# Designing a minibinder against an S1C family serine protease

The target is an S1C family serine protease from Alphaproteobacteria.

Target sequence: ILDDLARGRSPHPARPWLGVFAQEMENHVVVVGISPKGPAARAEIKPGDLILAVDGKPVSDLTEFYAVMWSLGEAGVTVPLKILREGDAFEVEVRSMDRNALLKKRRLN

Starting binder sequence: MSEYKRKFLRVARELREKYPDYAFFFDEIEELVRNNENIPADSLITFLIFDADDDEREVFKEFKKLFKEMVRNQ

Structure prediction before any mutation:
């Protein structure tokens, strides 16, 4: 497999990927979509959820969200999230994956 | 499909070739845009900008400008 030999040529570390499509809205991080086969889908995160904290650190914009998440380690690290859904707050742990793990499943037309 | 969408998708394909480490994300962005799912596509383009090295960031910011132009003229 070529990925290990090319690692010294890639400028990017293997950062955690959760399969969450997020946007910031009025000082909140909002889940606007979920990759269907990704870690967030398996953790039952839903569109409309707010991400209040990552690893116990409050986040209010995408800069904070990514900075904290990526500080936890490399792909495969478990990312604890505090979620607000329909007025209820709860915690979920999401096992992250490599951002390139799904390349082989690309559909071609 | 609009001329703006066609241009955006063509540029996305070119960037996919230039930045193979990001191929997964360009594939996802293209699919989302083809399905008119522009909100998640915007989220992924924003992710690219946060993840980018200095050399890549300006390119991905220009890509986001092209995306916003496409959305505005849809």
């Amino acid at each position: 497999i070529l990925d290990d030999l090319a690692r010294g040529r890639s400028p990017h570390p293997a950062r955690p990927w959760l399969g969450v499509f997020a946007q910031e809205m009025e000082n909140h991080v909002v889940v606007v979509g979920i990759s269907p086969k990704g870690p967030a889908a398996r953790a039952e995160i839903k569109p409309g959820d707010l991400i209040l904290a990552v690893d116990g650190k409050p986040v209010s914009d995408l800069t904070e969200f990514y900075a904290v998440m990526w500080s936890l380690g490399e792909a495969g690290v478990t990312v604890p999230l505090k979620i607000l859904r329909e007025g209820d707050a709860f915690e979920v742990e999401v096992r992250s994956m490599d951002r390139n793990a799904l390349l082989k499943k690309r559909r071609l037309n | 499909m609009s001329e703006y969408k066609r241009k955006f998708l063509r540029v996305a394909r070119e960037l996919r070739e230039k930045y193979p480490d990001y191929a997964f994300f360009f594939d996802e962005i293209e699919e989302l845009v083809r399905n008119n799912e522009n909100i998640p596509a915007d989220s992924l383009i924003t992710f690219l900008i946060f993840d980018a090295d200095d050399d890549e960031r300006e390119v991905f910011k220009e890509f986001k400008k092209l995306f916003k132009e496409m959305v505005r003229n849809q």

All structures here are computed, and the effects on binding are estimates that have not been tested experimentally.

## P40V/D51E

In the starting binder, Pro40 rests on the target's Phe21, while Asp51 forms salt bridges with target Arg15 and Arg99 and a backbone hydrogen bond to Arg15. Benchmarked against this parent sequence, P40V/D51E ranks lower for predicted binding. The model cannot place the variant reliably. A longer acid might misalign the salt bridges, or losing proline might alter the third helix, but we cannot separate the two.

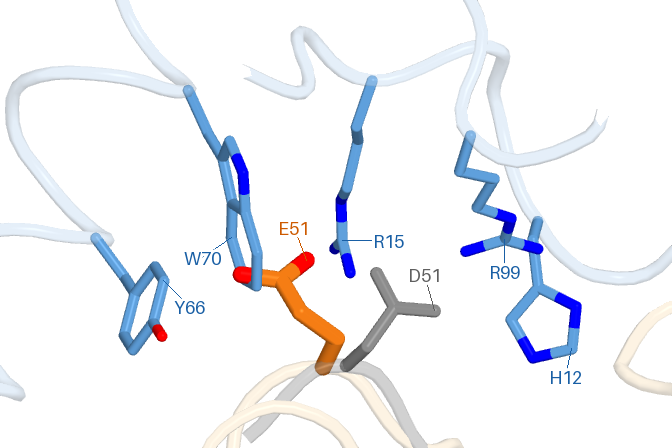
D51E overlaid on the parent's pose, with the old side chain in gray, the new one in orange and target residues, including Arg15 and Arg99, in blue. Only one of the repeated predictions is pictured each time, with dashes for its possible hydrogen bonds; the text follows the consensus of the predictions, so the two can differ.

## D27E/F47W

Binder Asp27 has no lasting contact with the target, whereas Phe47, on the third helix, lies against target Trp17, Tyr66 and Trp70. The D27E/F47W variant is predicted to lose affinity. No trustworthy binding arrangement emerges. Tryptophan may be too bulky for this aromatic patch, although D27E could also contribute.

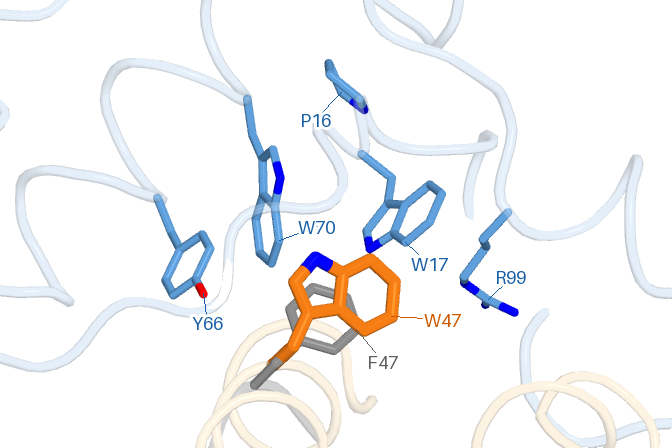
F47W with target Trp17, Tyr66, Trp70 and Arg99.

## S43Q

Binder Ser43 sits against target Phe21 and hydrogen-bonds to the backbone of Ala22, both on a strand. With S43Q, modeled binding suffers. The docking is again uncertain, but a serine that reaches the target's backbone is already close in, so glutamine probably lacks room.

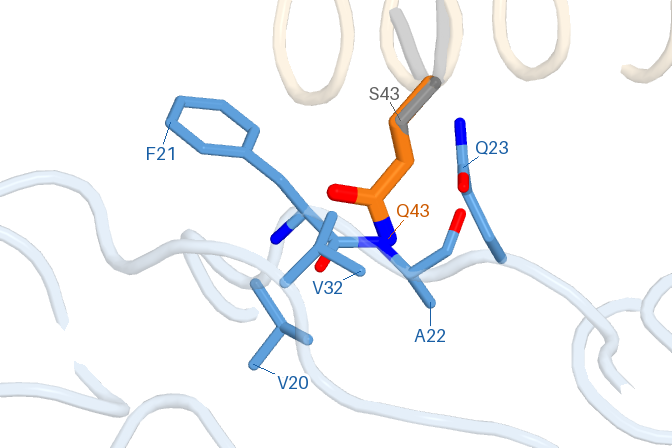
S43Q overlaid on the parent's pose, beside target Phe21, Ala22 and Gln23.

## D53E

Asp53 lies in a binder loop and makes no consistent target contact. Compared with the parent sequence, D53E ranks about equally for predicted binding. The longer glutamate reaches target His12 with a hydrogen bond, which may be worth little where water can compete for it. The mutation is not kept.

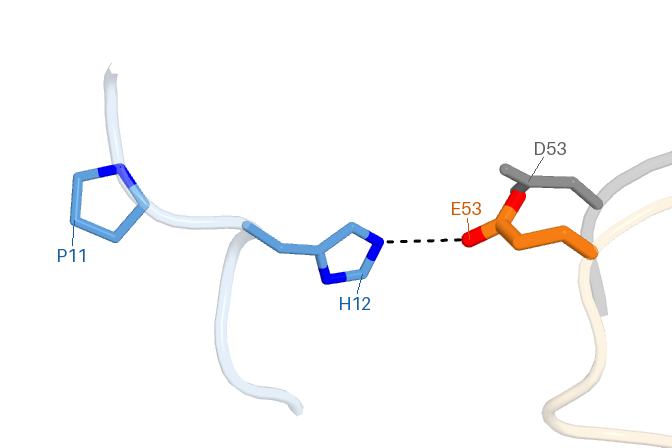
D53E near target Pro11 and His12.

## L44V

Leu44, on the binder's third helix, leans on target Phe21. The L44V variant is expected to gain affinity. Valine still touches Phe21, but the binder settles into a different position. My inference is that the shorter side chain preserves the hydrophobic contact while letting the helix seat more comfortably. L44V joins the parent sequence.

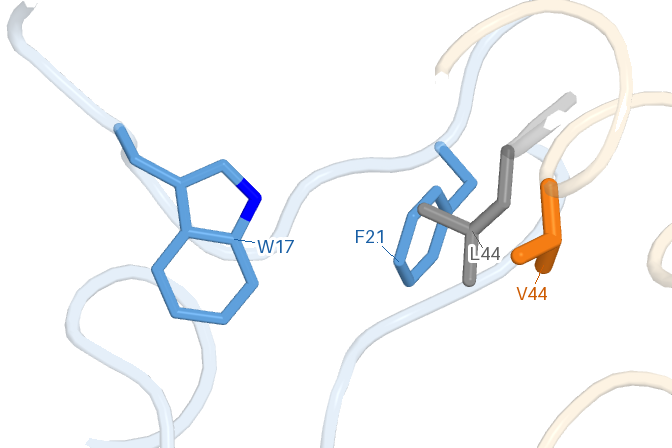
L44V with target Trp17 and Phe21.

## E17R/E56W

Binder Glu17, on the first helix, has no regular target partner. Glu56, on the fourth, now lies against target Arg7 and forms a salt bridge with it. For E17R/E56W, predicted binding suffers badly. The complex cannot be modeled with confidence. Tryptophan cannot make that salt bridge, and together the mutations leave the binder more positive against an arginine-rich surface, so either could be responsible.

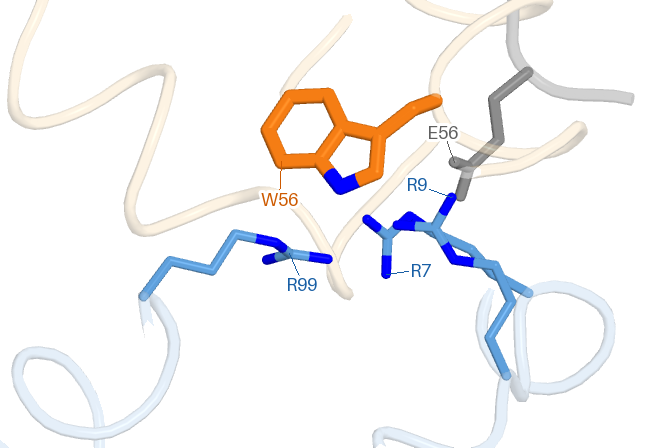
E56W overlaid on the parent's pose, near target Arg7, Arg9 and Arg99.

## S43G

In the current parent sequence, Ser43 contacts target Phe21 but no longer shows its hydrogen bond to Ala22. Set against that parent, S43G ranks far higher for predicted binding.

Glycine only grazes target Phe21, Ala22, Gln23 and Val32, and the new contacts appear around it. Binder Asp42 hydrogen-bonds to Gln23, including through the backbone, and binder Glu28 meets Phe21. Removing the side chain probably lets the helix approach the strand more closely, which would outweigh glycine's usual cost to helix stability and fits the result with glutamine. S43G is carried forward.

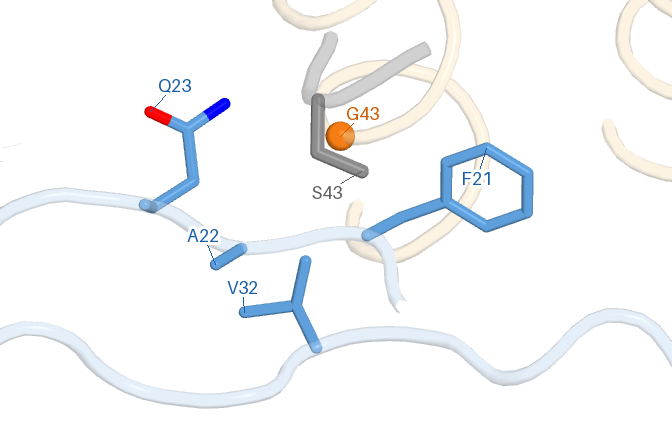
S43G facing target Phe21, Ala22, Gln23 and Val32.

## T46N/F50H

Binder Thr46 hydrogen-bonds to target Gln23, and a turn further along, Phe50 rests on Leu62 and Tyr66 of a target helix. The T46N/F50H variant is predicted to gain a great deal of affinity.

Asn46 hydrogen-bonds to the backbone of Ala22 and touches Leu62, while His50 keeps the phenylalanine's partners with a smaller, more polar ring. Elsewhere, binder Tyr22 loses a hydrogen bond to target Arg99, and Glu28 lets go of Phe21 and Ser35. An amide anchored to the strand's backbone could fix the helix in place, but this design cannot divide the credit. Both mutations enter the parent sequence.

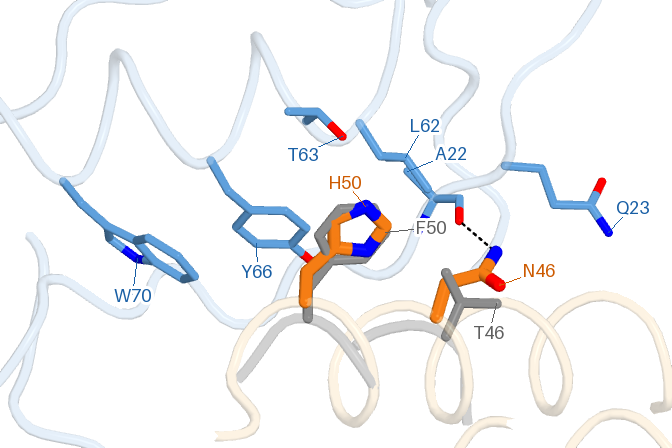
T46N/F50H with target Ala22, Gln23, Leu62 and Tyr66.

## A23I/F47Q

Binder Ala23, on the second helix, just brushes target Leu103, while Phe47 now nestles among Trp17, Phe21, Tyr66 and Arg99. With A23I/F47Q, computed binding suffers severely. Ile23 and binder Phe24 both engage Leu103, but Gln47 retains only Tyr66, and binder Phe25 loses Phe21. Thinner packing at the center could be the cost, or isoleucine could be displacing the second helix; neither mutation is isolated.

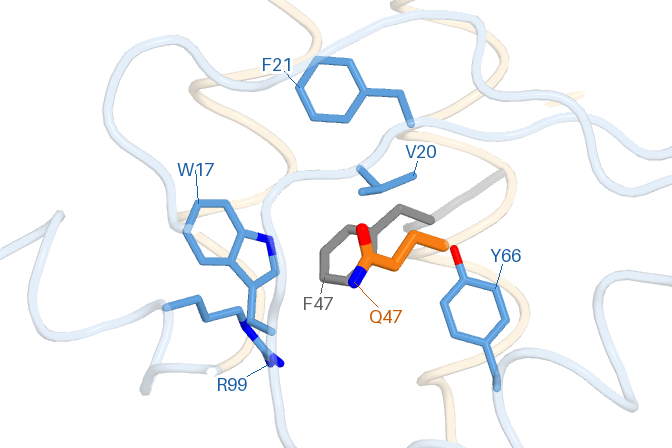
F47Q among target Trp17, Phe21, Tyr66 and Arg99.

## F47M

Here only Phe47 changes, giving up the ring that touches target Trp17, Phe21, Tyr66 and Arg99. Measured against the parent sequence in the model, F47M ranks lower for binding.

Methionine keeps Trp17 and Tyr66. Binder Asp21 and Tyr22 release Arg99 and Phe25 leaves Trp17, while Phe24 picks up Arg99 and both Glu28 and Leu32 reach Phe21. The mutation evidently rearranges the neighboring contacts, though these gains and losses alone do not explain the decline.

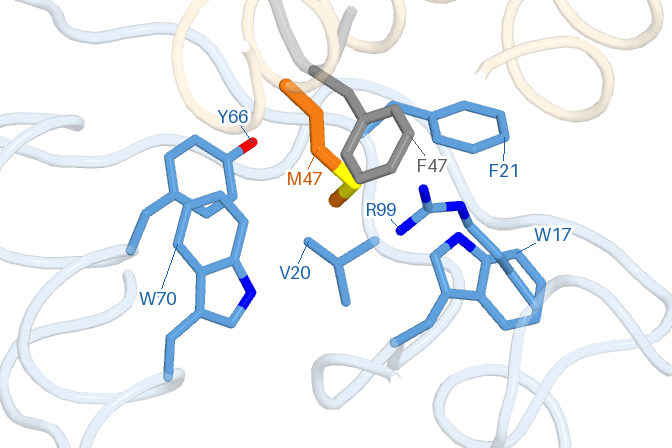
F47M with target Trp17, Phe21, Tyr66 and Arg99.

## F47Y

This design adds a hydroxyl to Phe47 in the same cluster of target aromatics and Arg99. The F47Y variant is expected to keep roughly the affinity of the parent sequence. Tyrosine preserves all the ring's contacts and adds a hydrogen bond to Arg99, which perhaps only repays the cost of taking the hydroxyl out of water. Phe47 stays.

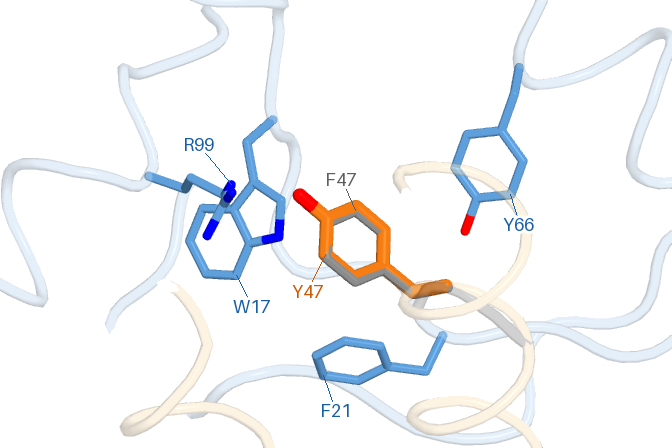
F47Y beside target Trp17, Phe21, Tyr66 and Arg99.

## F24M/D27V

On the binder's second helix, Phe24 contacts target Leu102, and Asp27 now forms a salt bridge with Arg106. For F24M/D27V, modeled binding suffers greatly. Methionine still reaches Leu102, but valine has no stable partner and the binder shifts. The ring and the charge pair may both help to hold this helix against the target's C-terminal helix, although their shares are unresolved.

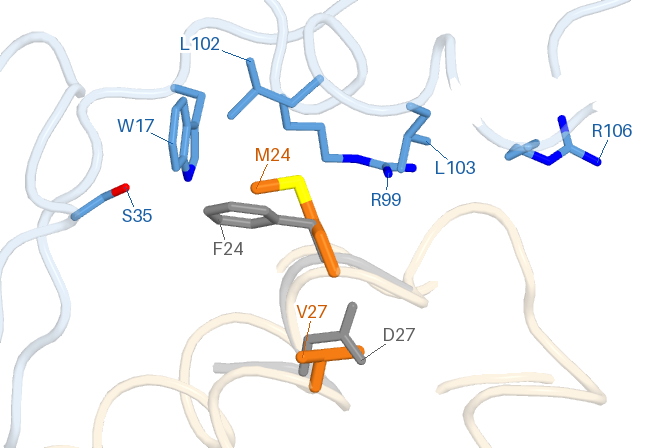
F24M/D27V near target Leu102, Leu103 and Arg106.

## F24L/F47E

This pair replaces binder Phe24, which rests on target Leu102, and Phe47, which contacts Trp17, Phe21, Tyr66 and Arg99. Relative to the parent sequence, F24L/F47E ranks far lower for predicted binding.

The binder moves, taking Leu24 to target Asn100, while Glu47 touches Tyr66 and pairs with Arg99. Binder Glu28 also pairs with Arg99, Pro40 meets Phe21 and His50 hydrogen-bonds to Thr63. However, Asp21 and Tyr22 lose Arg99, and Phe25 loses Trp17. New salt bridges apparently cannot rescue this arrangement, though this design alone cannot say which mutation does the harm.

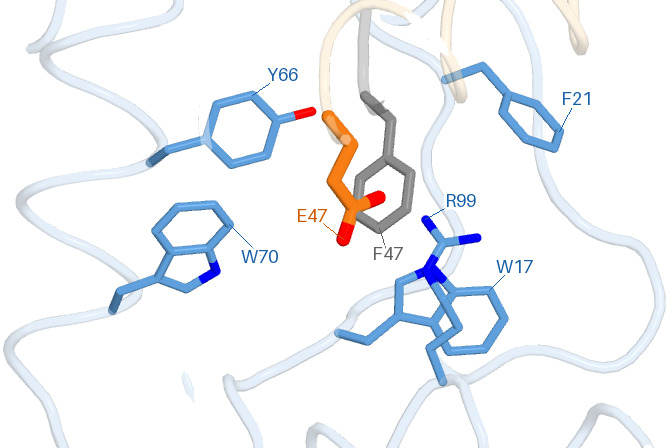
The F47E mutation of F24L/F47E, with target Trp17, Tyr66 and Arg99.

## E28D

Glu28, on the binder's second helix, has no persistent target contact in the parent sequence. The E28D variant is predicted to hold about the same affinity. Aspartate skims target Phe21, and binder Tyr22 regains its hydrogen bond to Arg99. Shortening a largely unengaged acid seems to matter little, and the mutation is not adopted.

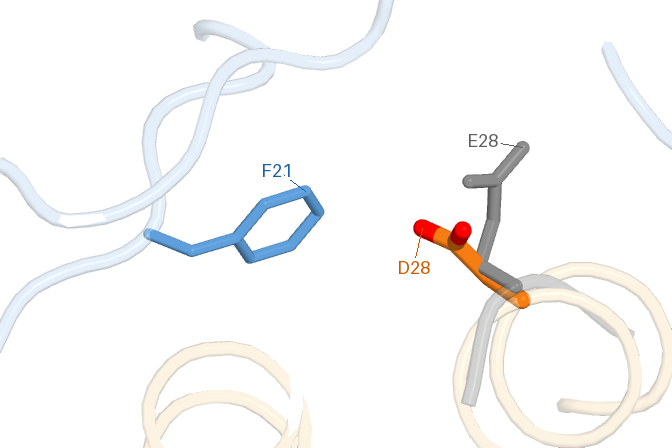
E28D near target Phe21.

## F47E

Now glutamate alone replaces Phe47 in its site among target Trp17, Phe21, Tyr66 and Arg99. With F47E, predicted binding is essentially unaffected, and the parent sequence stands.

Glu47 touches only Tyr66, and the surrounding contacts rearrange just as they do with methionine, so they do not explain why glutamate fares better. The nearby positive charge of Arg99 might compensate, although no salt bridge appears. A ring at 47 is thus dispensable in the model, which points to F24L, alone or in combination, as the problem in F24L/F47E.

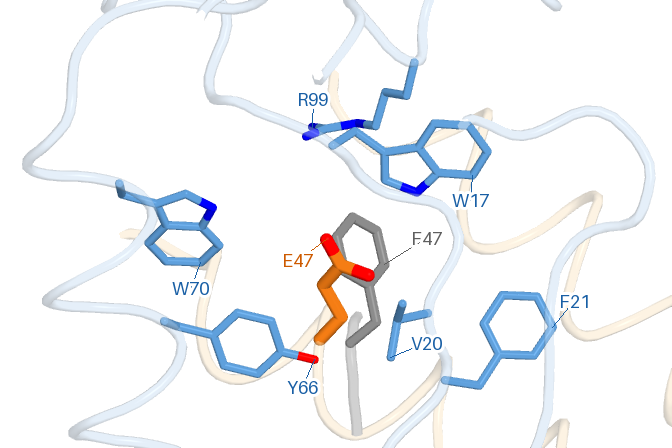
F47E on its own, with target Trp17, Phe21, Tyr66 and Arg99.

## G43W

Binder Gly43 makes only glancing contact with target Phe21, Ala22 and Val32. Benchmarked against the parent sequence, G43W ranks far lower for computed binding.

Tryptophan lies against Phe21, Val32 and Gly33, but the binder is displaced. Its Phe25 loses Phe21, Ile39 loses Val32 and Asp42 loses its hydrogen bond to Gln23, while Asp53 gains a salt bridge with Arg15. The indole probably wedges the helix away from the strands, consistent with the preference for glycine over serine and serine over glutamine.

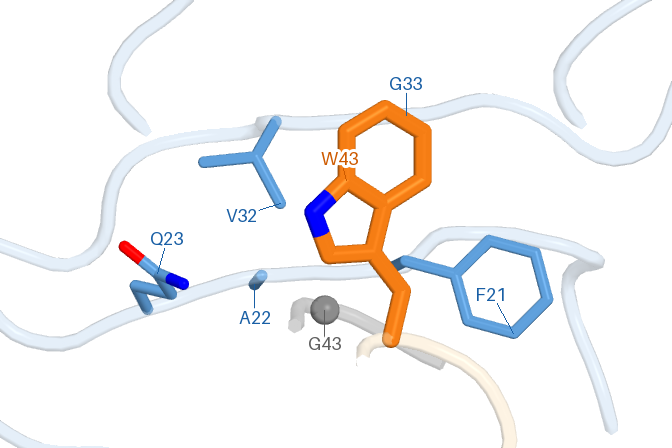
G43W against target Phe21, Val32 and Gly33.

## F25L/F47E

Binder Phe25 spans target Trp17, Phe21, Arg99 and Leu102, sharing all but Leu102 with Phe47, which also touches Tyr66. The F25L/F47E variant is expected to retain about the parent's affinity.

Leu25 keeps only Arg99, while Glu47 hydrogen-bonds to Trp17 and touches Tyr66. Binder Phe24 gains Leu103 and Glu28 gains Phe21 and a hydrogen bond to Ser35, although Tyr22 leaves Arg99. These new contacts may offset the loss of both rings. Neither mutation is kept.

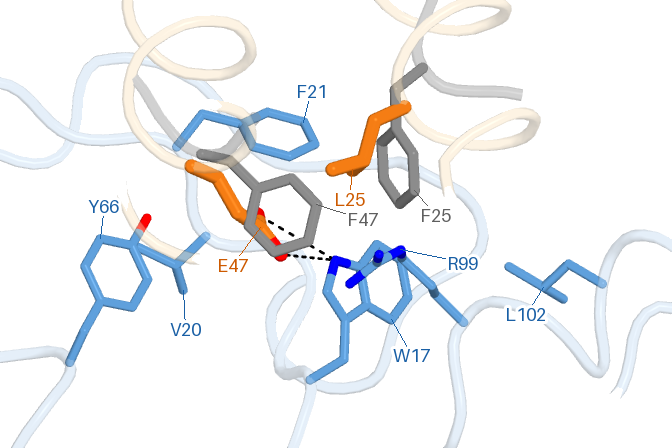
F25L/F47E with target Trp17, Tyr66, Arg99 and Leu102.

## N46G

Binder Asn46 hydrogen-bonds to the backbone of target Ala22 and lies against Leu62. With N46G, modeled binding suffers. Glycine holds neither contact and may also loosen the helix. This supports a useful role for asparagine, without establishing how much of the T46N/F50H gain it supplies.

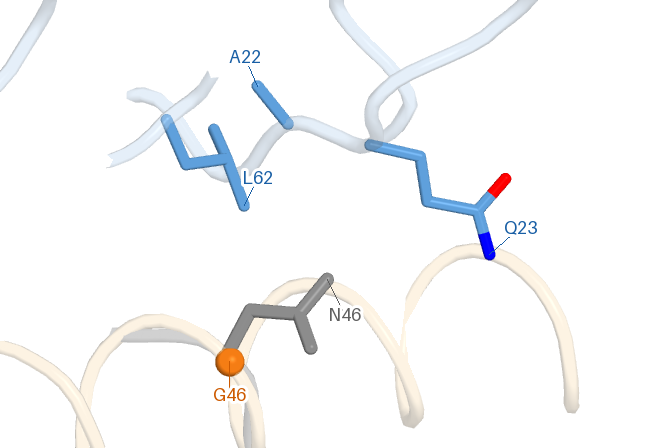
N46G beside target Ala22, Gln23 and Leu62.

## The resulting design

The best design overall carries S43G/L44V/T46N/F50H, all on the third helix. It ranks far above the starting binder for predicted binding, and its interface is modeled with confidence.

Final binder sequence: MSEYKRKFLRVARELREKYPDYAFFFDEIEELVRNNENIPADGVINFLIHDADDDEREVFKEFKKLFKEMVRNQ

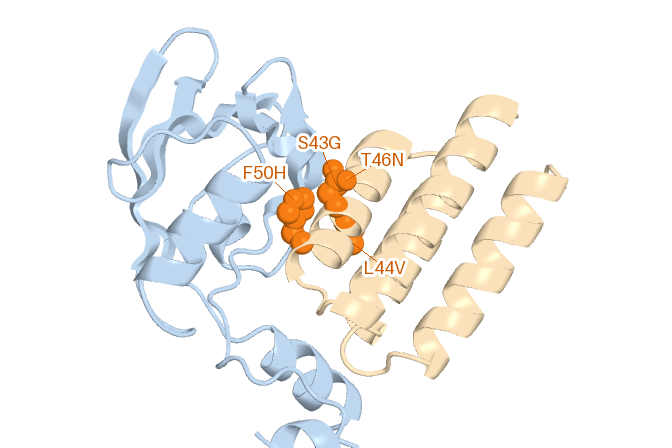
The final complex, with the target in pale blue, the binder in pale orange and the side chains that differ from the start as orange spheres.

## What this target wants from a binder

The predictions favor a third helix that fits closely against the target's strands. That means glycine at binder position 43, a compact valine at 44 against Phe21, and asparagine at 46 to reach the backbone of Ala22. Ile39 on target Val32 and Asp42 on Gln23 flank this contact. His50 suits Leu62 and Tyr66, although it is tested only alongside Asn46.

Binder Phe25 and Phe47 cover the patch around target Trp17 and Phe21, with some latitude. Tyrosine or glutamate at 47 is tolerated, as is Leu25 together with Glu47, but methionine at 47 is disfavored. Phe24 against Leu102 looks less replaceable, and acids at 27 and 51 complement target Arg106, Arg15 and Arg99, though the evidence for all three positions comes from paired mutations.

The predictions argue against bulk at 43, against stripping the side chain from 46, and against replacing the ring at 24 and the acid at 27 together. They also give little reward for an extra hydrogen bond alone, as at 47 or 53. What they favor most consistently is a side chain that lets its neighbors sit well against the target.